# Designing a minibinder against an ArsR/SmtB family transcription factor

The target is a metalloregulator ArsR/SmtB family transcription factor from Micrococcales.

Target sequence: MTRTLFPPETQAFLKALGSETRQSILFEFAAREALTVGEVAENCGIGQSTASEQLAIMHKGGLVTATRTGKRVHYRADPALMRAQMALLDDYLDRCCPPQPSSEAASQIEPNGTLSQNSVGSD

Starting binder: QNSIKKILIEIFIILLRIAKQLKKNPSEETKSTISELISIAIKLKRRLKGFDLDDAFKEFDKFLKEIQ

Predicted starting complex, target first:
């Protein structure tokens, strides 16, 4: 499976982002802090069972969190989790395709003048 | 109007950056991954039209032509 380059969390994140419907839902949270399944269905013009399925995928992918308030579940976008997934993508890049320690880095070697001078300015 | 739009912009930018780095070291696994990342980024670009992202969109469009 070529998609196994990423950890399972990152795969779920990318899957959740990989749908026009789920991206449309995510944009609704940019306008509103929290939404129920019914509100997502209404705002996005989809059925309630479809909205529930899409929100479950988004929850598994770390795009939204769910809070039960009595009989209802409210979903919220989770920017902290999204930023964490972005950090995992950066980490993958460093492992799979590390920065080239190319000739440009080597050409910056200072052959002389190791000057460790810490100026302590007090004014 | 909030941090979600900013996060989506950042996601678009990082997906392009990752795809560009993977292109430098091609393999069957990186080709499949690039295609997936580009598919996500295309969908994000549609939703992000109207934001001040002209430079990022130009770079994305240039990259698409390179992988054609």
């Amino acid at each position: 499976m070529t998609r196994t380059l990423f950890p399972p969390e990152t795969q779920a994140f990318l899957k959740a982002l990989g749908s026009e419907t789920r991206q449309s839902i995510l944009f609704e949270f940019a306008a509103r802090e929290a939404l129920t399944v019914g509100e997502v269905a209404e705002n996005c013009g989809i059925g309630q069972s479809t909205a529930s399925e899409q929100l479950a995928i988004m929850h598994k992918g770390g795009l939204v969190t769910a809070t039960r308030t009595g009989k209802r579940v409210h979903y919220r976008a989770d920017p902290a989790l999204m930023r964490a997934q972005m950090a995992l993508l950066d980490d993958y890049l460093d492992r799979c395709c590390p920065p080239q320690p190319s000739s440009e880095a080597a050409s910056q070697i200072e052959p002389n003048g190791t000057l460790s001078q810490n100026s302590v300015g007090s004014d | 109007q909030n941090s979600i739009k900013k996060i989506l912009i950042e996601i678009f930018i990082i997906l392009l950056r990752i795809a560009k780095q993977l292109k430098k070291n091609p393999s069957e696994e990186t080709k499949s991954t690039i295609s997936e990342l580009i598919s996500i980024a295309i969908k994000l670009k549609r939703r992000l039209k109207g934001f001040d992202l002209d430079d990022a969109f130009k770079e994305f469009d240039k990259f698409l032509k390179e992988i054609q």

All structures and binding effects here are computational predictions, with no experimental measurements behind them.

## The middle of the two binder helices

After L15V, the predicted affinity for the target is lower. L15, in the binder's first helix, only grazes target L14 and L89, and with valine there the complex cannot be modelled with confidence. Such light contacts explain little, though valine is shorter and a poorer helix former, so it may support the binder's own fold less well. The starting design remains the parent, meaning the best design so far, against which each variant is compared.

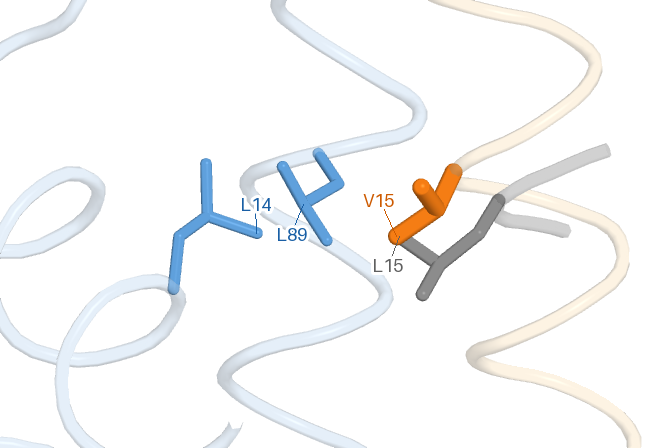
L15V near target L14 and L89, with the old side chain in gray, the new one in orange and target residues in blue. Each close-up shows one of several predicted models, with close polar atoms joined by dashes; the description keeps to bonds found in a majority of the models.

The I14T variant shows improved predicted binding. Binder I14 lies against target M86 and D90, whereas threonine only brushes them, and binder L22 picks up a contact with target L93. A smaller, more polar side chain may be an easier neighbor for the charged D90, or may let the helix settle closer farther along. I14T is carried forward.

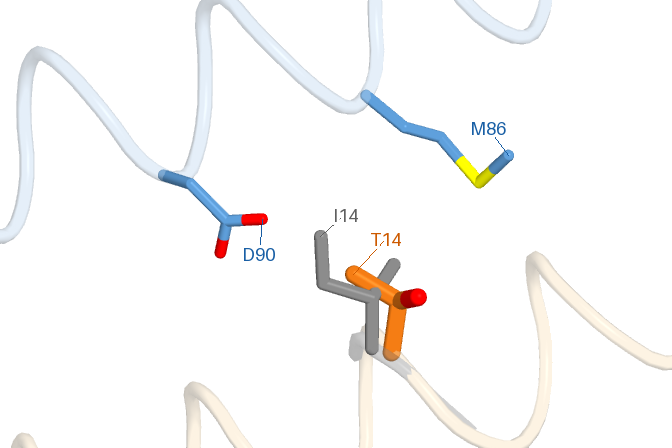
I14T with target M86 and D90.

Given I40F, predicted binding drops sharply. I40, in the second helix, rests on target L14 and L17 and has a backbone-mediated hydrogen bond with target Q23. The phenylalanine variant yields no reliable complex. The likely reading is that this hydrophobic spot has little room for a rigid ring, and the parent keeps its isoleucine.

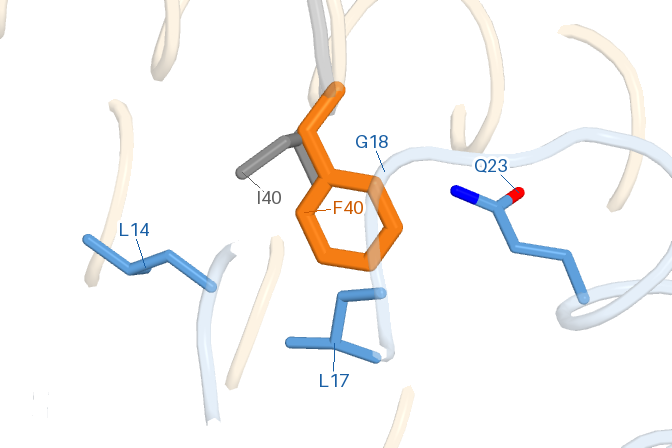
I40F with target L14, L17, G18 and Q23, the variant laid onto the earlier design's pose.

## The polar rim

E10V, R17E, T33E and R47H together are strongly unfavorable in the prediction. In the parent, binder E10 and R17 form salt bridges with target R83 and D90. Binder T33 sits on target F6, and binder R47 hydrogen bonds to target S24 and the backbone of E20 while lying against F27.

The variant has no dependable binding pose and is dropped. It removes the charge facing R83, sets an acid opposite D90 and puts another beside an aromatic ring. Any of these could hurt, and the damage cannot be pinned on one.

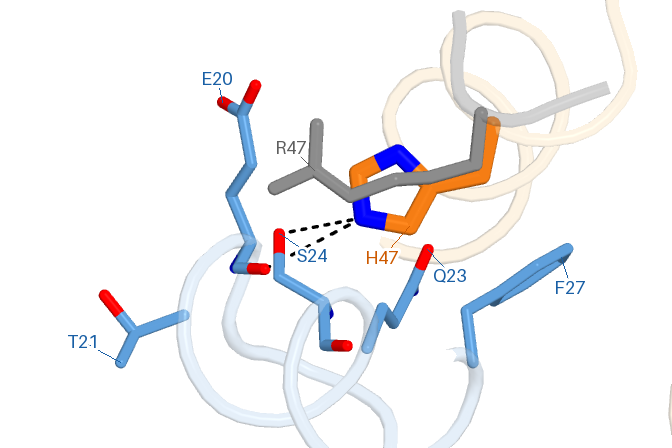
R47H with target E20, T21, Q23, S24 and F27.

After R17Q alone, the predicted affinity is far lower. Binder R17 pairs with target D90 in the parent, and with glutamine the binder can no longer be placed confidently. Glutamine can still hydrogen bond, but it is shorter and neutral, which suggests that the position needs arginine's positive charge or reach. That would fit the preceding variant with R17E too. R17 stays.

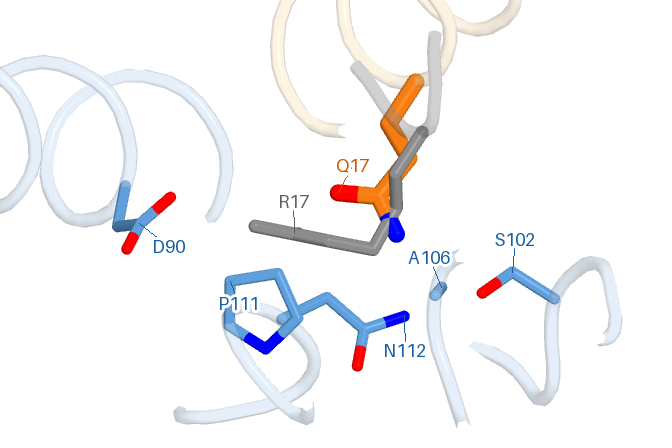
R17Q with target D90, S102, A106, P111 and N112.

## The binder's turn and the target's tail

The N25Y variant shows greatly improved predicted binding. N25, in the loop between the binder's helices, only just reaches target C97. Tyrosine lies against target C97, P98 and P101 and hydrogen bonds to the backbone of P98. Nearby, binder Q21 gains a hydrogen bond to the backbone of target C97 and a contact with P99, and binder K24 bonds to the backbone of P99. Binder E10 loses its contact with target M86.

Aromatic rings stack well on prolines, so the tyrosine plausibly holds this proline-rich tail where its neighbors can also engage it. N25Y joins the parent.

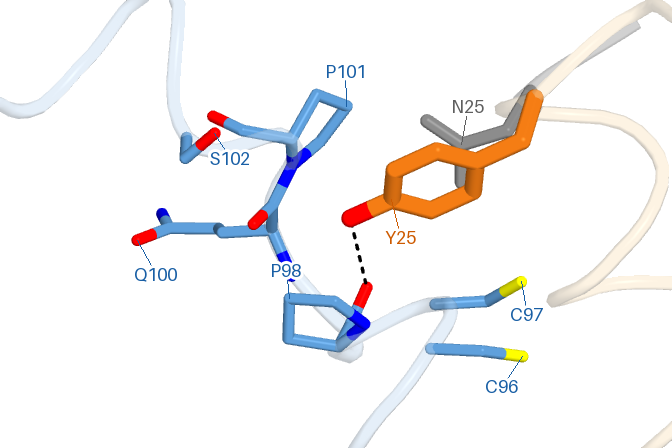
N25Y with target C96, C97, P98, Q100, P101 and S102.

Given I11V, Q21R, R46K and R47N, predicted binding stays about level. Binder R21 keeps the hydrogen bond to the backbone of target C97 and adds a salt bridge with D94, while binder K46 preserves the salt bridge with target E20. Binder V11 retains target M86 but no longer reaches L17. Binder N47 gives up arginine's bonds to target E20 for a hydrogen bond to Q23 and a contact with F27, and binder K24 lets go of the tail. Gains and losses may cancel, or each may be small. The parent is unchanged.

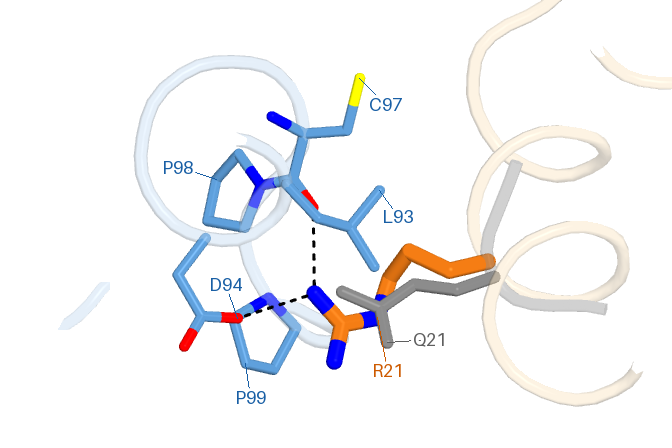
Q21R with target L93, D94, C97, P98 and P99.

## The N-terminal half of the first helix

I7K is predicted to be highly unfavorable. Binder I7 nestles among target P79, M82, R83 and M86, and the lysine variant gives no trustworthy complex. A positive charge in a mostly hydrophobic hollow, right beside an arginine, is probably costly. The substitution is discarded.

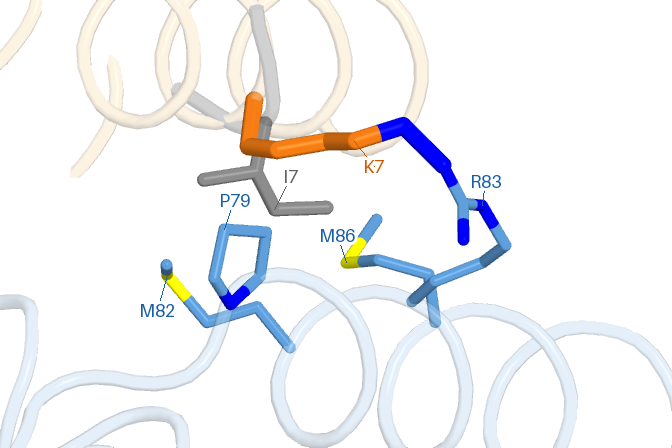
I7K with target P79, M82, R83 and M86.

After I7L, the predicted affinity is lower. Leucine still meets target P79, M82 and R83 but misses M86, and at a distance binder R47 loses its salt bridge with target E20. These small shifts are not a full explanation. Since leucine and isoleucine are the same size, shape may matter, with the hollow preferring a side chain that branches close to the backbone. I7 is retained.

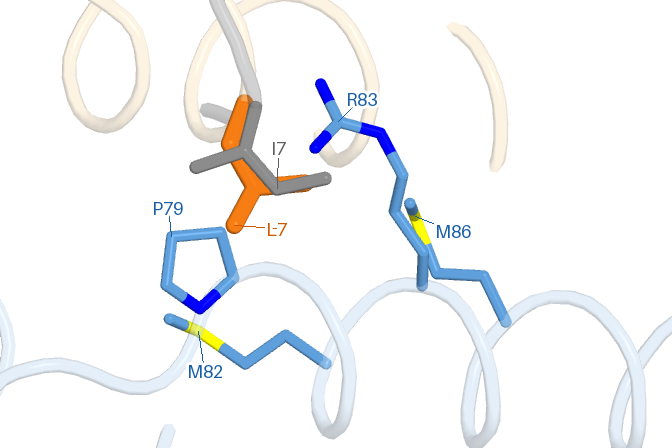
I7L with target P79, M82, R83 and M86.

The variant with E10K, I11R, E29R and L44A shows much reduced predicted binding. The binder docks in a different pose. Its K10 has no lasting contact where glutamate paired with target R83, and its R11 leaves target L17 and M86 for L14. Binder residue 29 moves from target R3 to R83, and residue 44 from target Q23 to L93.

Reversing the charge opposite R83 and putting arginine on a hydrophobic patch are both plausible causes, though neither is tested alone. The new contacts reflect a displaced binder, and none of these substitutions is kept.

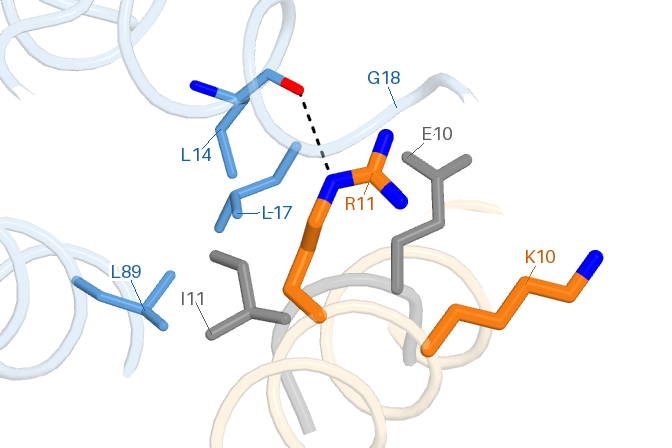
I11R and E10K with target L14, L17, G18 and L89, the old binder laid onto the new pose.

## The face of the second helix

Given E36Q, I38V, K43L and R47K, predicted binding rises. Binder Q36 stays on target L14 and adds a hydrogen bond to Q11. Binder L43 covers target S19 and E20, without lysine's contact with G18. Binder K47 loses arginine's bonds to target E20, but lies along Q23, S24 and F27 and hydrogen bonds to S24. Position 38 makes no persistent contact before or after, and binder Q21 slips off target P98.

The new hydrogen bonds and the contact with F27 may account for the gain, but no single substitution can claim it. All four are carried forward.

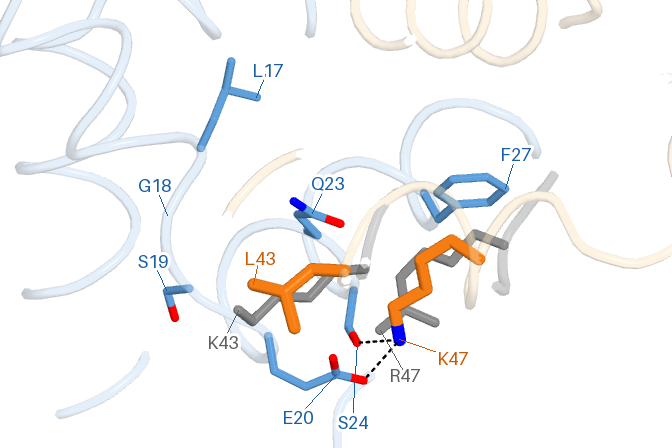
R47K and K43L with target L17, G18, S19, E20, Q23, S24 and F27.

## The hydrophobic core and the tail contacts

I7V, I11V, Q21R and K24M together have essentially no predicted effect. Binder V7 touches the same target residues as I7 does in this parent: P79, M82 and R83. Binder V11 again loses target L17, and R21 again pairs with target D94. Binder M24 lies on target Q100, where lysine only skimmed P99, and binder I4 loses target F29.

Tolerance of valine at position 7, at least in this company, fits a preference for branching near the backbone. The salt bridge to D94 has now appeared twice without a net benefit. The parent stands.

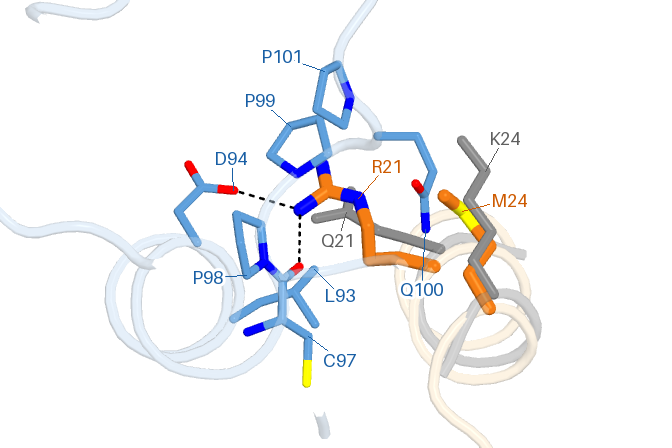
Q21R and K24M with target L93, D94, C97, P98, P99, Q100 and P101.

After I7F, Q21L, Y25V and K47R, the predicted affinity is much lower. Binder F7 shifts away from target P79 and R83 toward F13 and M86, and binder I4 also loses P79, as though the ring displaces that end of the helix. Binder L21 loses the hydrogen bond to the backbone of target C97, and V25 keeps only a faint touch on P98. Binder R47 regains its bond to the backbone of target E20.

Because tyrosine at 25 gave a large predicted gain alone, its removal is a strong suspect, although the other substitutions may contribute. The variant is set aside.

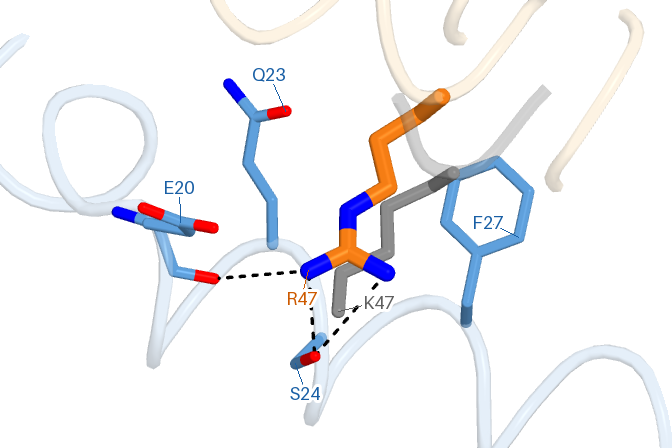
K47R with target E20, Q23, S24 and F27.

The variant with I11F, E29D, I40M and L48W shows sharply reduced predicted binding. Binder F11 adds target F13 and L14 to its contacts with L17 and M86. Binder M40 stays on target L14 and meets G18, but loses L17 and the hydrogen bond with Q23, while binder Q36 comes off L14. Binder D29 and W48 keep their predecessors' partners, target R3 and F27.

The bulkier residues may crowd the interface, so touching more of the target need not mean fitting it better. Their separate effects are unknown, and the parent is kept.

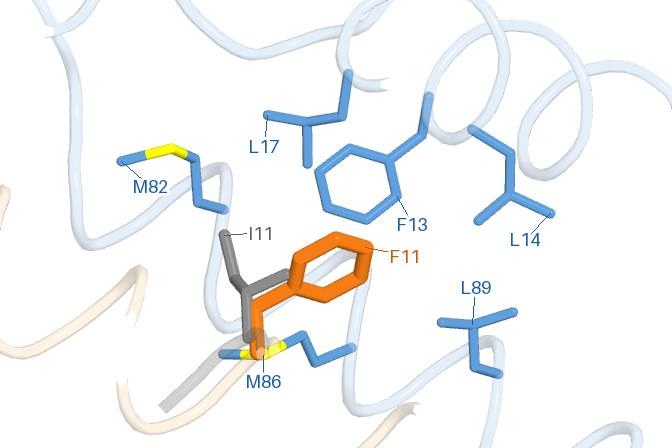
I11F with target F13, L14, L17, M82, M86 and L89.

## The outer surface and edge

Given S35K, predicted binding stays roughly level. Neither serine nor lysine at this position in the binder's second helix holds a contact with the target, so the added charge probably sits in solvent. Binder Q21 regains target P98, to no evident benefit. S35K is not adopted.

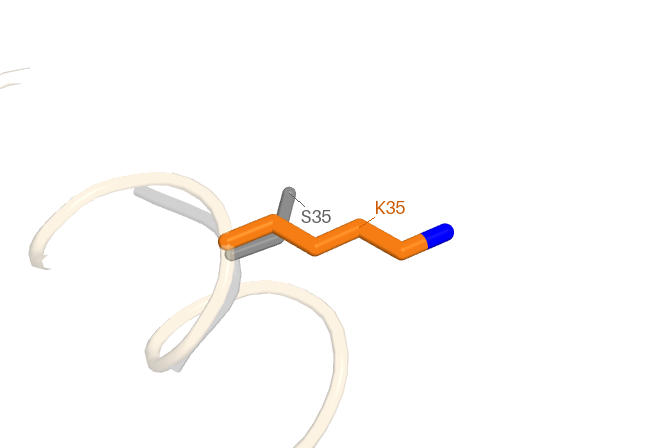
S35K, with no target residue close enough to be drawn.

E28P is about neutral in the prediction. Binder residue 28 makes no stable target contact in either form, and Q21 again picks up target P98. Proline often disrupts helices, but this position is at the start of the second helix, where it is usually tolerated. The parent keeps E28.

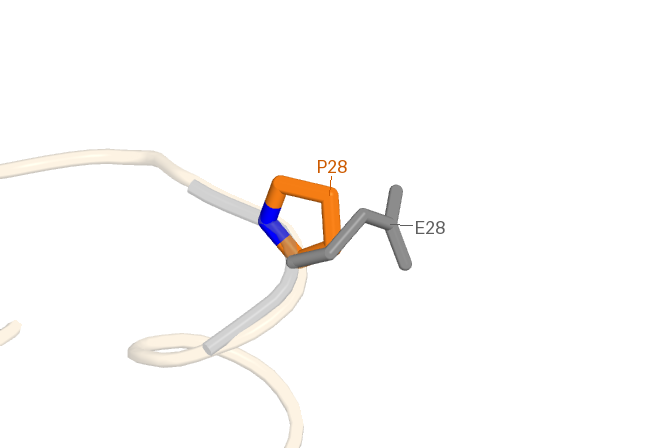
E28P, with no target residue close enough to be drawn.

After K6H, the predicted affinity is about the same. Binder K6 sits near the like-charged target R83, and histidine removes that pairing without forming a steady contact of its own. The repulsion is presumably weak, since a flexible lysine at the edge can swing away. K6 remains.

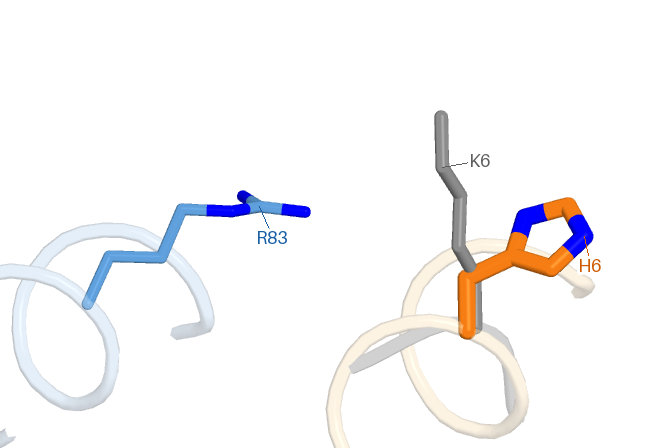
K6H with target R83.

## The complete interface

The best design overall carries I14T, N25Y, E36Q, I38V, K43L and R47K. It is predicted to bind far better than the starting design, and its interface is modelled with confidence.

Final binder: QNSIKKILIEIFITLLRIAKQLKKYPSEETKSTISQLVSIAILLKRKLKGFDLDDAFKEFDKFLKEIQ

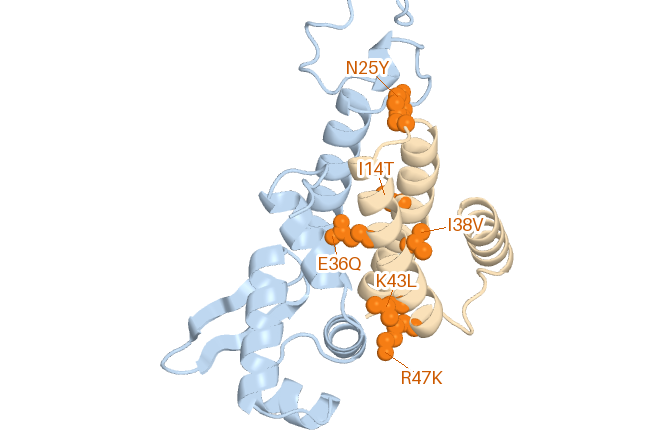
The final complex, with the target in pale blue, the binder in pale orange and side chains that differ from the start as orange spheres.

The predictions favor a core of compact aliphatic side chains: binder I7 against target P79, M82 and R83, binder I11 against L17 and M86, and binder I40 against L14 and L17. Valine appears tolerable at 7 and 11, while even leucine is worse at 7. Binder I4, L8, I18, L22, L37 and L48 extend this hydrophobic surface, though their individual importance is untested.

At the rim, they favor binder R17 opposite target D90 and the smaller, polar T14 beside it. Binder E10 opposite target R83 also looks worth keeping, although it is only changed in combinations. The clearest predicted gain comes from tyrosine at 25 on the target's C97 and P98, with binder Q21 bonding to the tail's backbone. On the second helix, Q36, V38, L43 and K47 are favored as a set.

The predictions argue against putting charges or aromatic rings at binder positions 7 and 11, enlarging position 40, shortening L15 to valine, or removing R17 or Y25. The substitutions tried at 6, 28 and 35 make little predicted difference, so those positions look like the freest to vary.